Designing a minibinder against a Latilactobacillus sakei type II secretion system F family protein

The surface our binder covers is a mostly helical patch on a type II secretion system F family protein from Latilactobacillus sakei, possibly a single domain of it. Leucine, phenylalanine and valine side chains lie together there, bordered by charged and polar ones.

Target sequence: MYKLRQQAQFYADFLQLLGRLLENGFSLQQAFAFLPIVFPKQRQWLNQVNQALEKGDSLAVSLAHVDFPTDYVGQIELTELQGNLGQCLWHLGQIQSIRQKRRREIRGVLAYPLFLLAFLGA

Starting binder, 93 residues: DSDDDDFFDKKERKRELKRELESLVKELKALADKLKDKADNGETSILYRFLSILAEYLEDKLDDDDDDEDFVEDAQELFKVLFKFYNKLERNA

The binder's second helix lies across target L17, L21, F26, F34 and V38 and reaches target D13, R20 and N24, while its third helix meets target V38 and K41. All structures and binding changes here come from computer prediction, not measurement. Each design makes substitutions in the parent, the best binder so far, and is compared with it.

Problem: What does L58Y, in the second helix, do to the strength of the complex?

Solution: It strengthens the predicted complex, and this design becomes the parent. Neither leucine nor tyrosine keeps a contact with the target. Elsewhere, binder Y57 loses touch with target Q16, and binder D64 loses a backbone hydrogen bond to target K101. The contacts do not explain the gain.

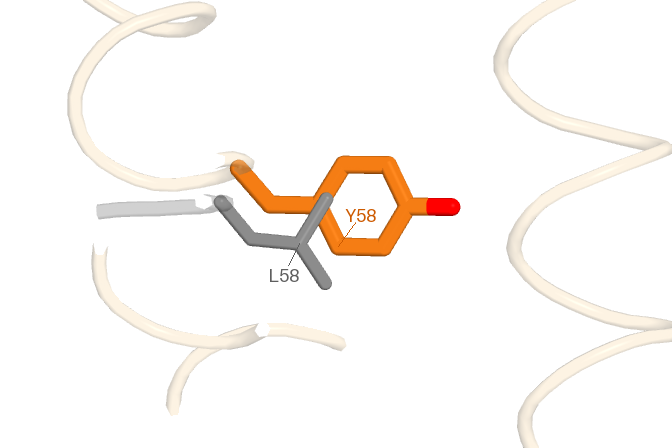
L58Y, with no target residue near enough to draw; close-ups show the old side chain in gray, the new in orange and target residues in blue. Only one of the repeated predictions is pictured each time, with dashes for its possible hydrogen bonds; the text goes by what most predictions agree on, which may be fewer bonds.

Problem: Give a verdict on F50L, in the second helix: tighter, looser, or same binding?

Solution: About the same, by prediction, so the parent stays. Phenylalanine rests against target L21, F26, F34 and V38, while the smaller leucine keeps only F26 and F34. Among other shifts, binder L54 now reaches target F34, which may help compensate.

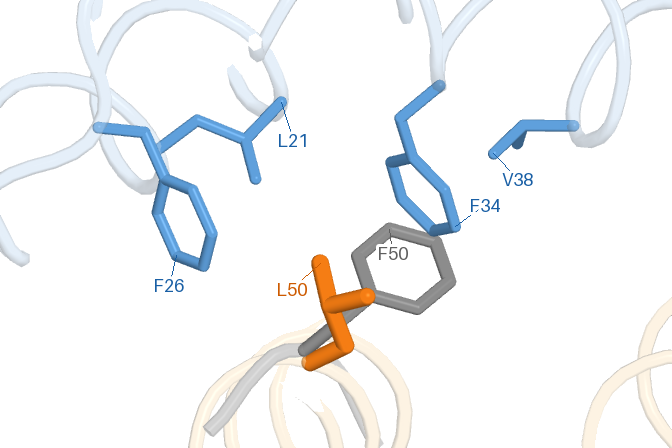
F50L beside target L21, F26, F34 and V38.

Problem: Does the variant with R49K and Y57E in the second helix, plus D64W in the following loop, hold on more tightly?

Solution: Seemingly not; its predicted grip loosens greatly, and the model cannot place it reliably. In the parent, binder R49 hydrogen-bonds to the backbone of target N24 and leans on F26. Binder Y57 grazes target D13, Q16 and F39, and binder D64 grazes target S97. No single substitution can be blamed.

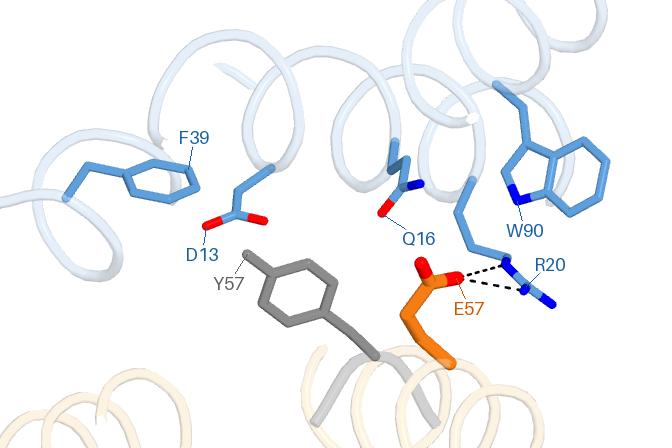
Y57E with target D13, Q16, R20, F39 and W90.

Problem: Would you keep the Y57D variant or drop it?

Solution: Drop it; predicted binding suffers badly, and no dependable arrangement emerges. Although the tyrosine touches the target only lightly, aspartate removes its ring and puts a negative charge near target D13. Lost surface coverage and repulsion are plausible causes, and could apply to Y57E too.

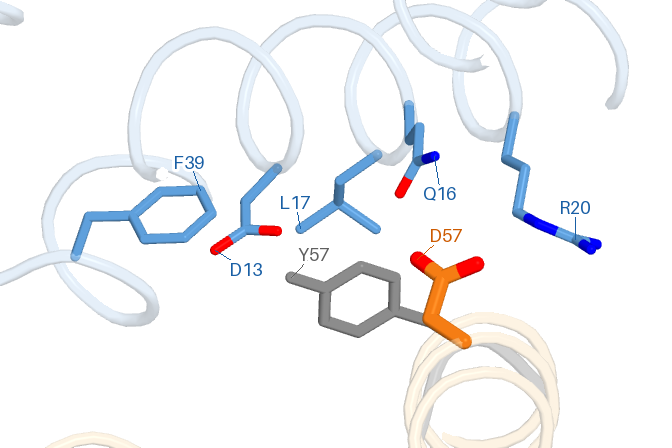
Y57D laid onto the parent's pose, near target D13, Q16, L17, R20 and F39.

Problem: What verdict would you give F50Y for binding the target?

Solution: Strongly unfavourable; predicted binding falls and the binder's position becomes uncertain. Tyrosine adds a hydroxyl where phenylalanine nestles among target L21, F26, F34 and V38. Since leucine is tolerated, this pocket probably accepts a smaller nonpolar group but not a longer one with a polar tip.

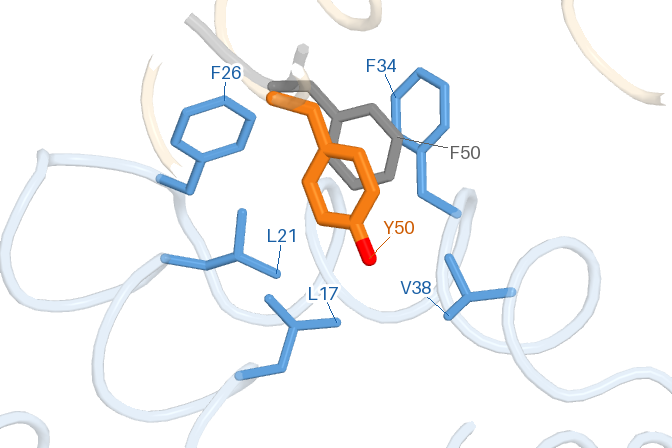
F50Y among target L17, L21, F26, F34 and V38.

Problem: Is the effect of I46A, in the second helix, on affinity positive, negative, or null?

Solution: Negative, in the model, so the parent stays. Isoleucine lies against target F26 and F34, whereas alanine scarcely reaches them. The methyl group is probably too small to cover these rings.

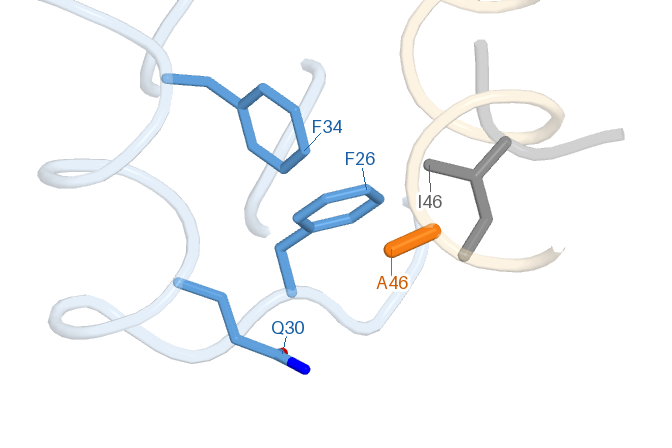
I46A with target F26, Q30 and F34.

Problem: What does D70E, in the third helix, do to the strength of the complex?

Solution: Nothing notable is predicted, and the parent stays. Aspartate only brushes target K41, while the longer glutamate forms a salt bridge with it. A charge pair at the rim may gain little because water competes for both partners.

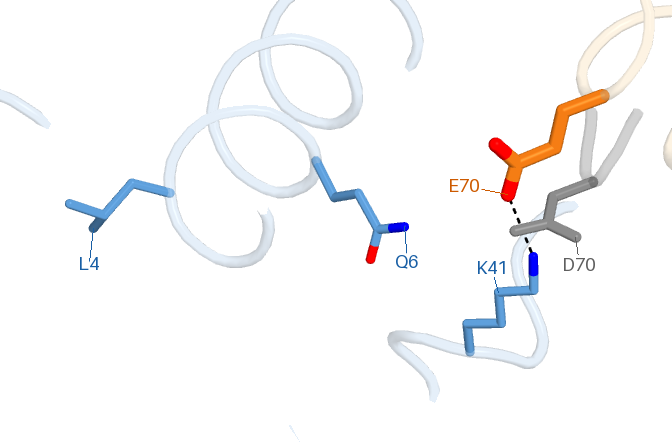
D70E with target L4, Q6 and K41.

Problem: How would you call I53V, in the second helix: tighter, looser, or the same?

Solution: Tighter, as computed, and this design is the new parent. Valine retains isoleucine's contacts with target R20, L21 and N24 but gives up F26. Being slightly smaller and still nonpolar, it may let the helix settle more comfortably.

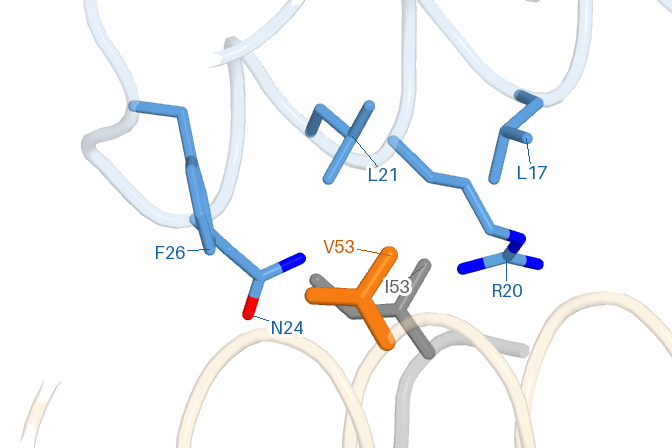
I53V with target L17, R20, L21, N24 and F26.

Problem: Does the variant combining V53T, Y57N and Y58W hold the target more tightly?

Solution: Seemingly not; its modelled grip is far looser, with no trustworthy placement. In the parent, binder V53 meets target R20, L21 and N24, binder Y57 meets target L17, and binder Y58 has no lasting contact. Small polar side chains at 53 and 57 may suit those leucines poorly, but the three effects cannot be separated.

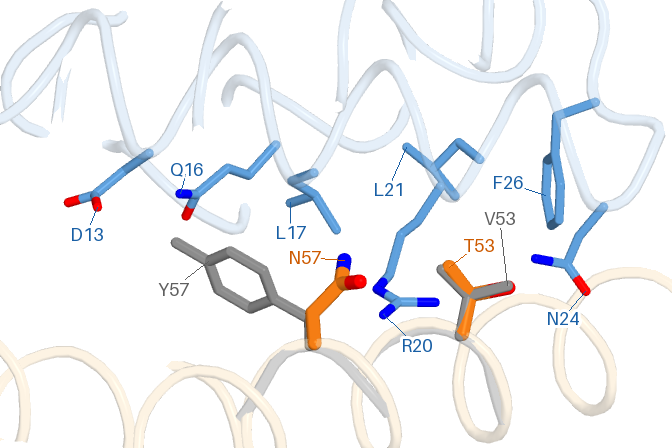
V53T and Y57N laid onto the parent's pose, near target L17, R20, L21 and N24.

Problem: Would you keep or drop S2K, in the first helix?

Solution: Either way; predicted binding hardly shifts, so the parent stays. Neither serine nor lysine engages the target, leaving the added charge without a partner there.

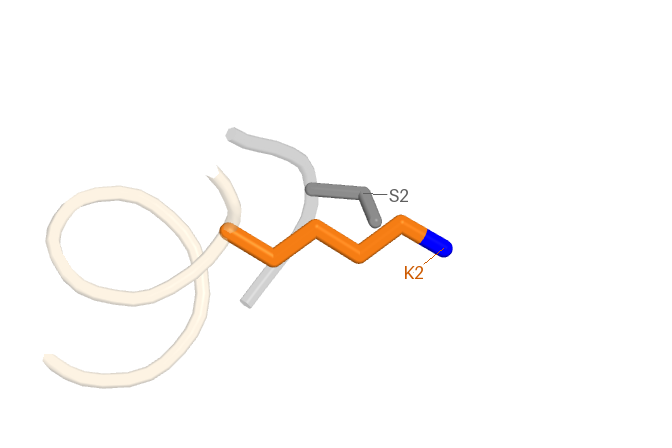
S2K, with the old binder laid onto the new pose and no target residue near enough to draw.

Problem: What verdict would you give E56K and D60M in the second helix, together with V81Y in the third?

Solution: Very unfavourable; expected binding drops steeply. Binder E56 and D60 each form a salt bridge with target R20. The new lysine has no regular contact, and the methionine merely skims target W90. Binder Y81 meets target I37 more fully than valine does. Leaving R20 unpaired is a likely cost, though no substitution is tested alone.

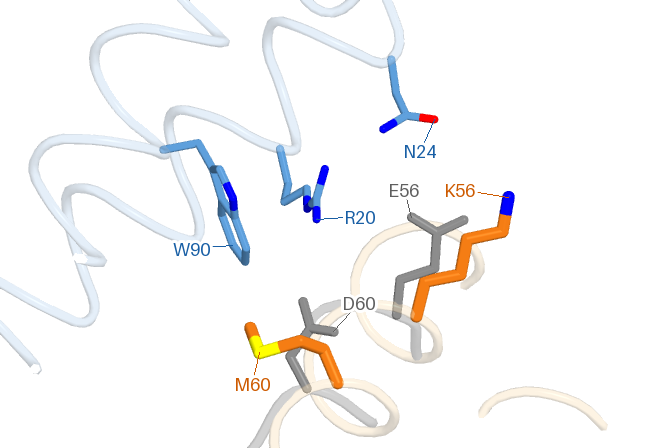
E56K and D60M with target R20, N24 and W90.

Problem: Is the effect of D1S, at the binder's N-terminus, positive, negative, or null?

Solution: Null, by prediction, and the parent stays. Neither residue makes a persistent contact with the target, so the lost charge seems unimportant.

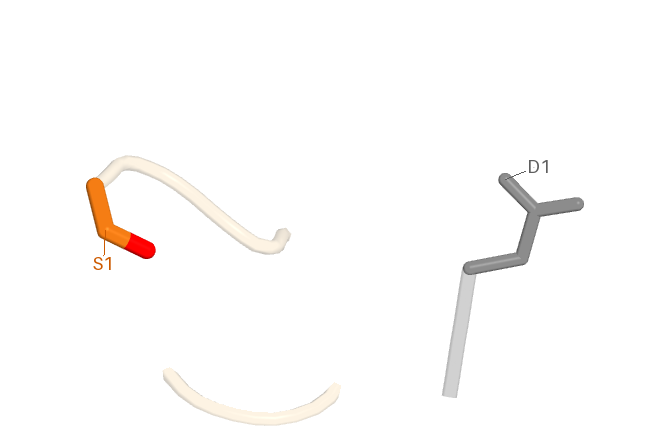
D1S, with the old binder laid onto the new pose and no target residue within drawing range.

Problem: What does F71W, in the third helix, do to the complex?

Solution: It greatly weakens the predicted binding. Phenylalanine just brushes target D13, tryptophan loses that touch, and binder K61 loses its hydrogen bond to target Q16. The larger ring may disturb how the binder's helices fit together, since the direct contact seems too slight to explain the drop.

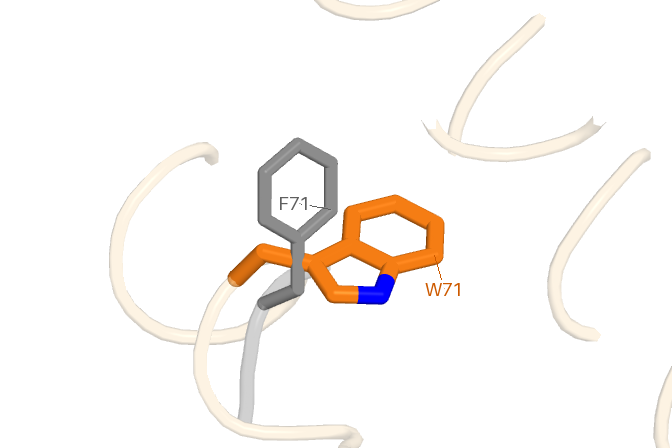
F71W, with the old binder laid onto the new pose and no target residue close enough to show.

Problem: Give a verdict on D1S combined with L78A and V81T in the third helix: tighter, looser, or the same?

Solution: Tighter, in the prediction, and all three pass into the new parent. Binder L78 touches target I37 and V38, while alanine keeps only I37. Binder T81 rests on I37, which valine only grazes. Binder L54 now reaches target V38, and binder L82 reaches target F34 and I37, suggesting that less bulk lets neighbours approach. D1S still has no contact and is neutral alone, so the gain probably comes from L78A, V81T or both.

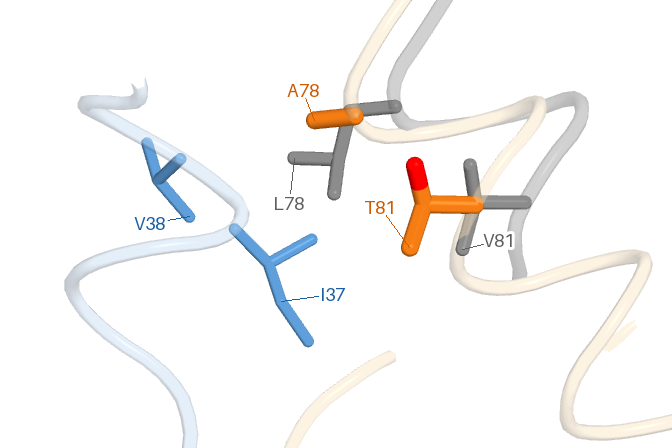
L78A and V81T beside target I37 and V38.

Problem: Does the D74N variant, altered in the third helix, hold on more tightly?

Solution: Seemingly not; its computed grip stays similar, and the parent stays. Aspartate's salt bridge to target K41 gives way to asparagine resting against target P40. As with D70E, pairing with K41 appears to matter little.

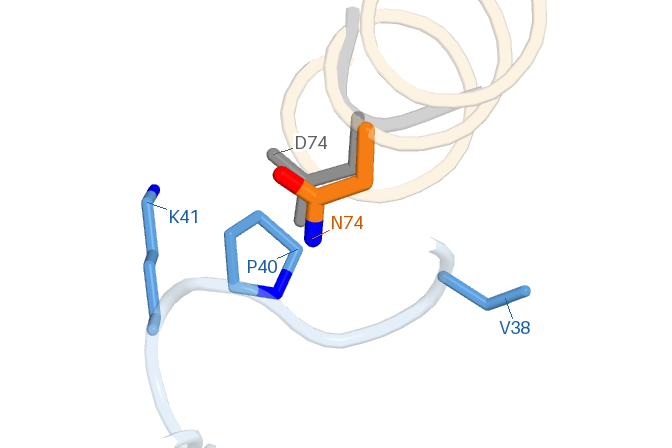
D74N with target V38, P40 and K41.

Problem: Would you keep or drop D66F, in the loop between the second and third helices?

Solution: Either way; modelled binding holds level, so the parent stays. Neither aspartate nor phenylalanine settles against the target, so the ring has no target surface to cover.

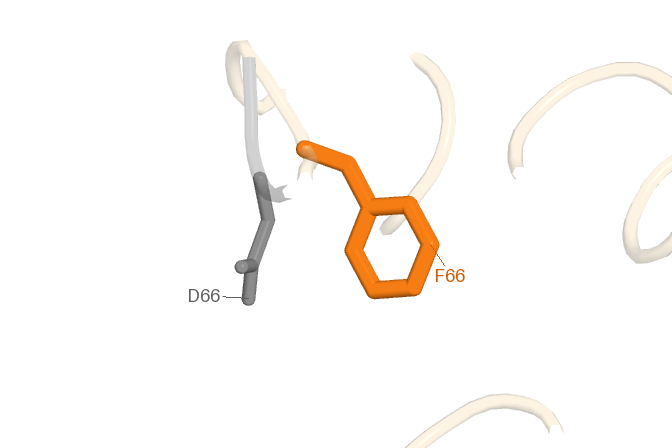
D66F, with no target residue near enough to draw.

Problem: What verdict would you give D64K, in the same loop?

Solution: Neutral; predicted binding is flat and the parent stays. Aspartate has no stable contact, while lysine hydrogen-bonds to target Q94 and, through the backbone, to target K101. Meanwhile binder L82 loses target F34. These changes may offset each other, or the loop bonds may be worth little.

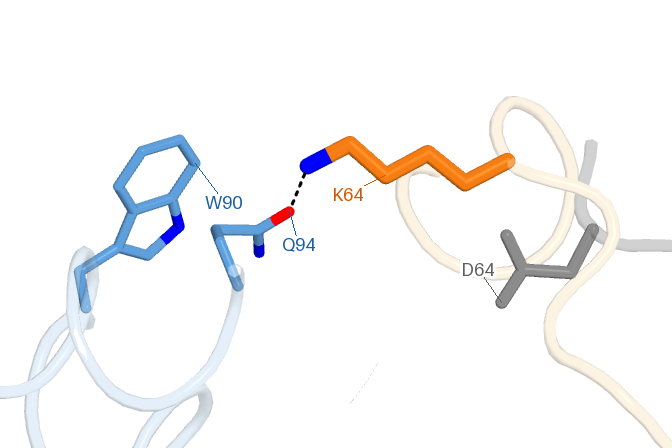
D64K near target W90 and Q94.

Problem: Is the effect of L54Y, in the second helix, on affinity positive, negative, or null?

Solution: Strongly negative, as modelled. Tyrosine touches target L17 and V38 just as leucine does, and binder L47 and D66 even gain contacts with target F34 and K101, respectively. The contacts do not explain the loss, though a bulky ring with a hydroxyl may fit this nonpolar spot poorly.

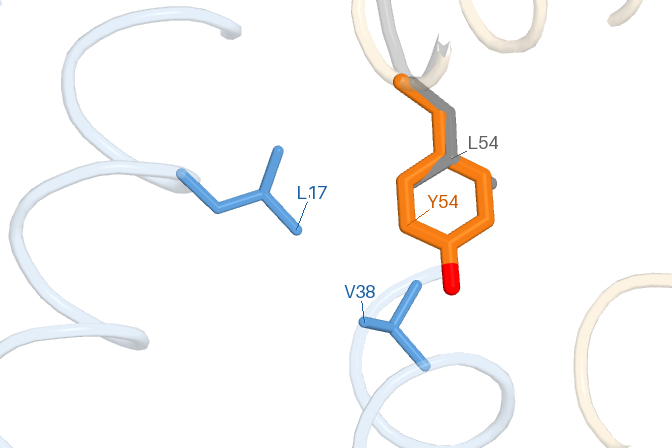
L54Y beside target L17 and V38.

The best design overall carries D1S, I53V, L58Y, L78A and V81T. It is predicted to bind far better than the starting binder, with a confidently modelled interface.

Final sequence: SSDDDDFFDKKERKRELKRELESLVKELKALADKLKDKADNGETSILYRFLSVLAEYYEDKLDDDDDDEDFVEDAQEAFKTLFKFYNKLERNA

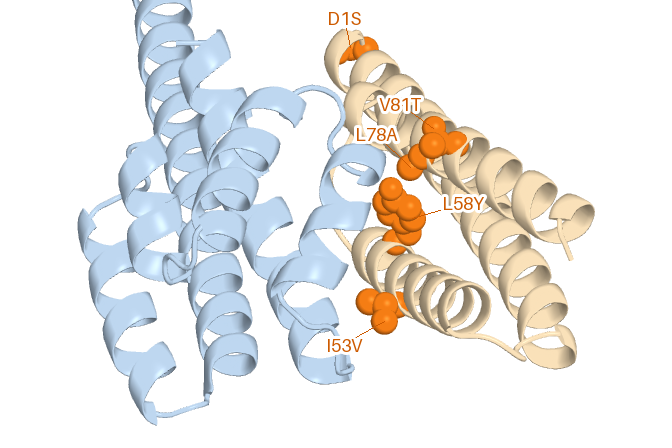
The final complex, with the target in pale blue, the binder in pale orange and side chains that differ from the start as orange spheres.

The predictions favor a well-fitted nonpolar core on the binder's second helix, covering target L17, L21, F26, F34 and V38. Binder position 46 wants more bulk than alanine, 50 takes phenylalanine or leucine, 53 prefers valine to isoleucine, and 54 prefers leucine to tyrosine. Tyrosine suits 57, beside target L17, and also 58, for reasons the contacts leave open. On the third helix, the favored pairing is A78 with T81 against target I37, with binder L82 reaching target F34 and I37.

Around that core, the best design keeps binder R49 bonded to the target backbone at N24 and G25, binder D60 paired with target R20, and binder K61 with target D13 and Q16, though none is tested alone. Pairing with target K41 looks optional, and the single substitutions in the binder's N-terminus and loop make little difference. The predictions argue against tyrosine at binder 50 or 54, aspartate at 57 and tryptophan at 71, and, less certainly, against removing the acids that face target R20.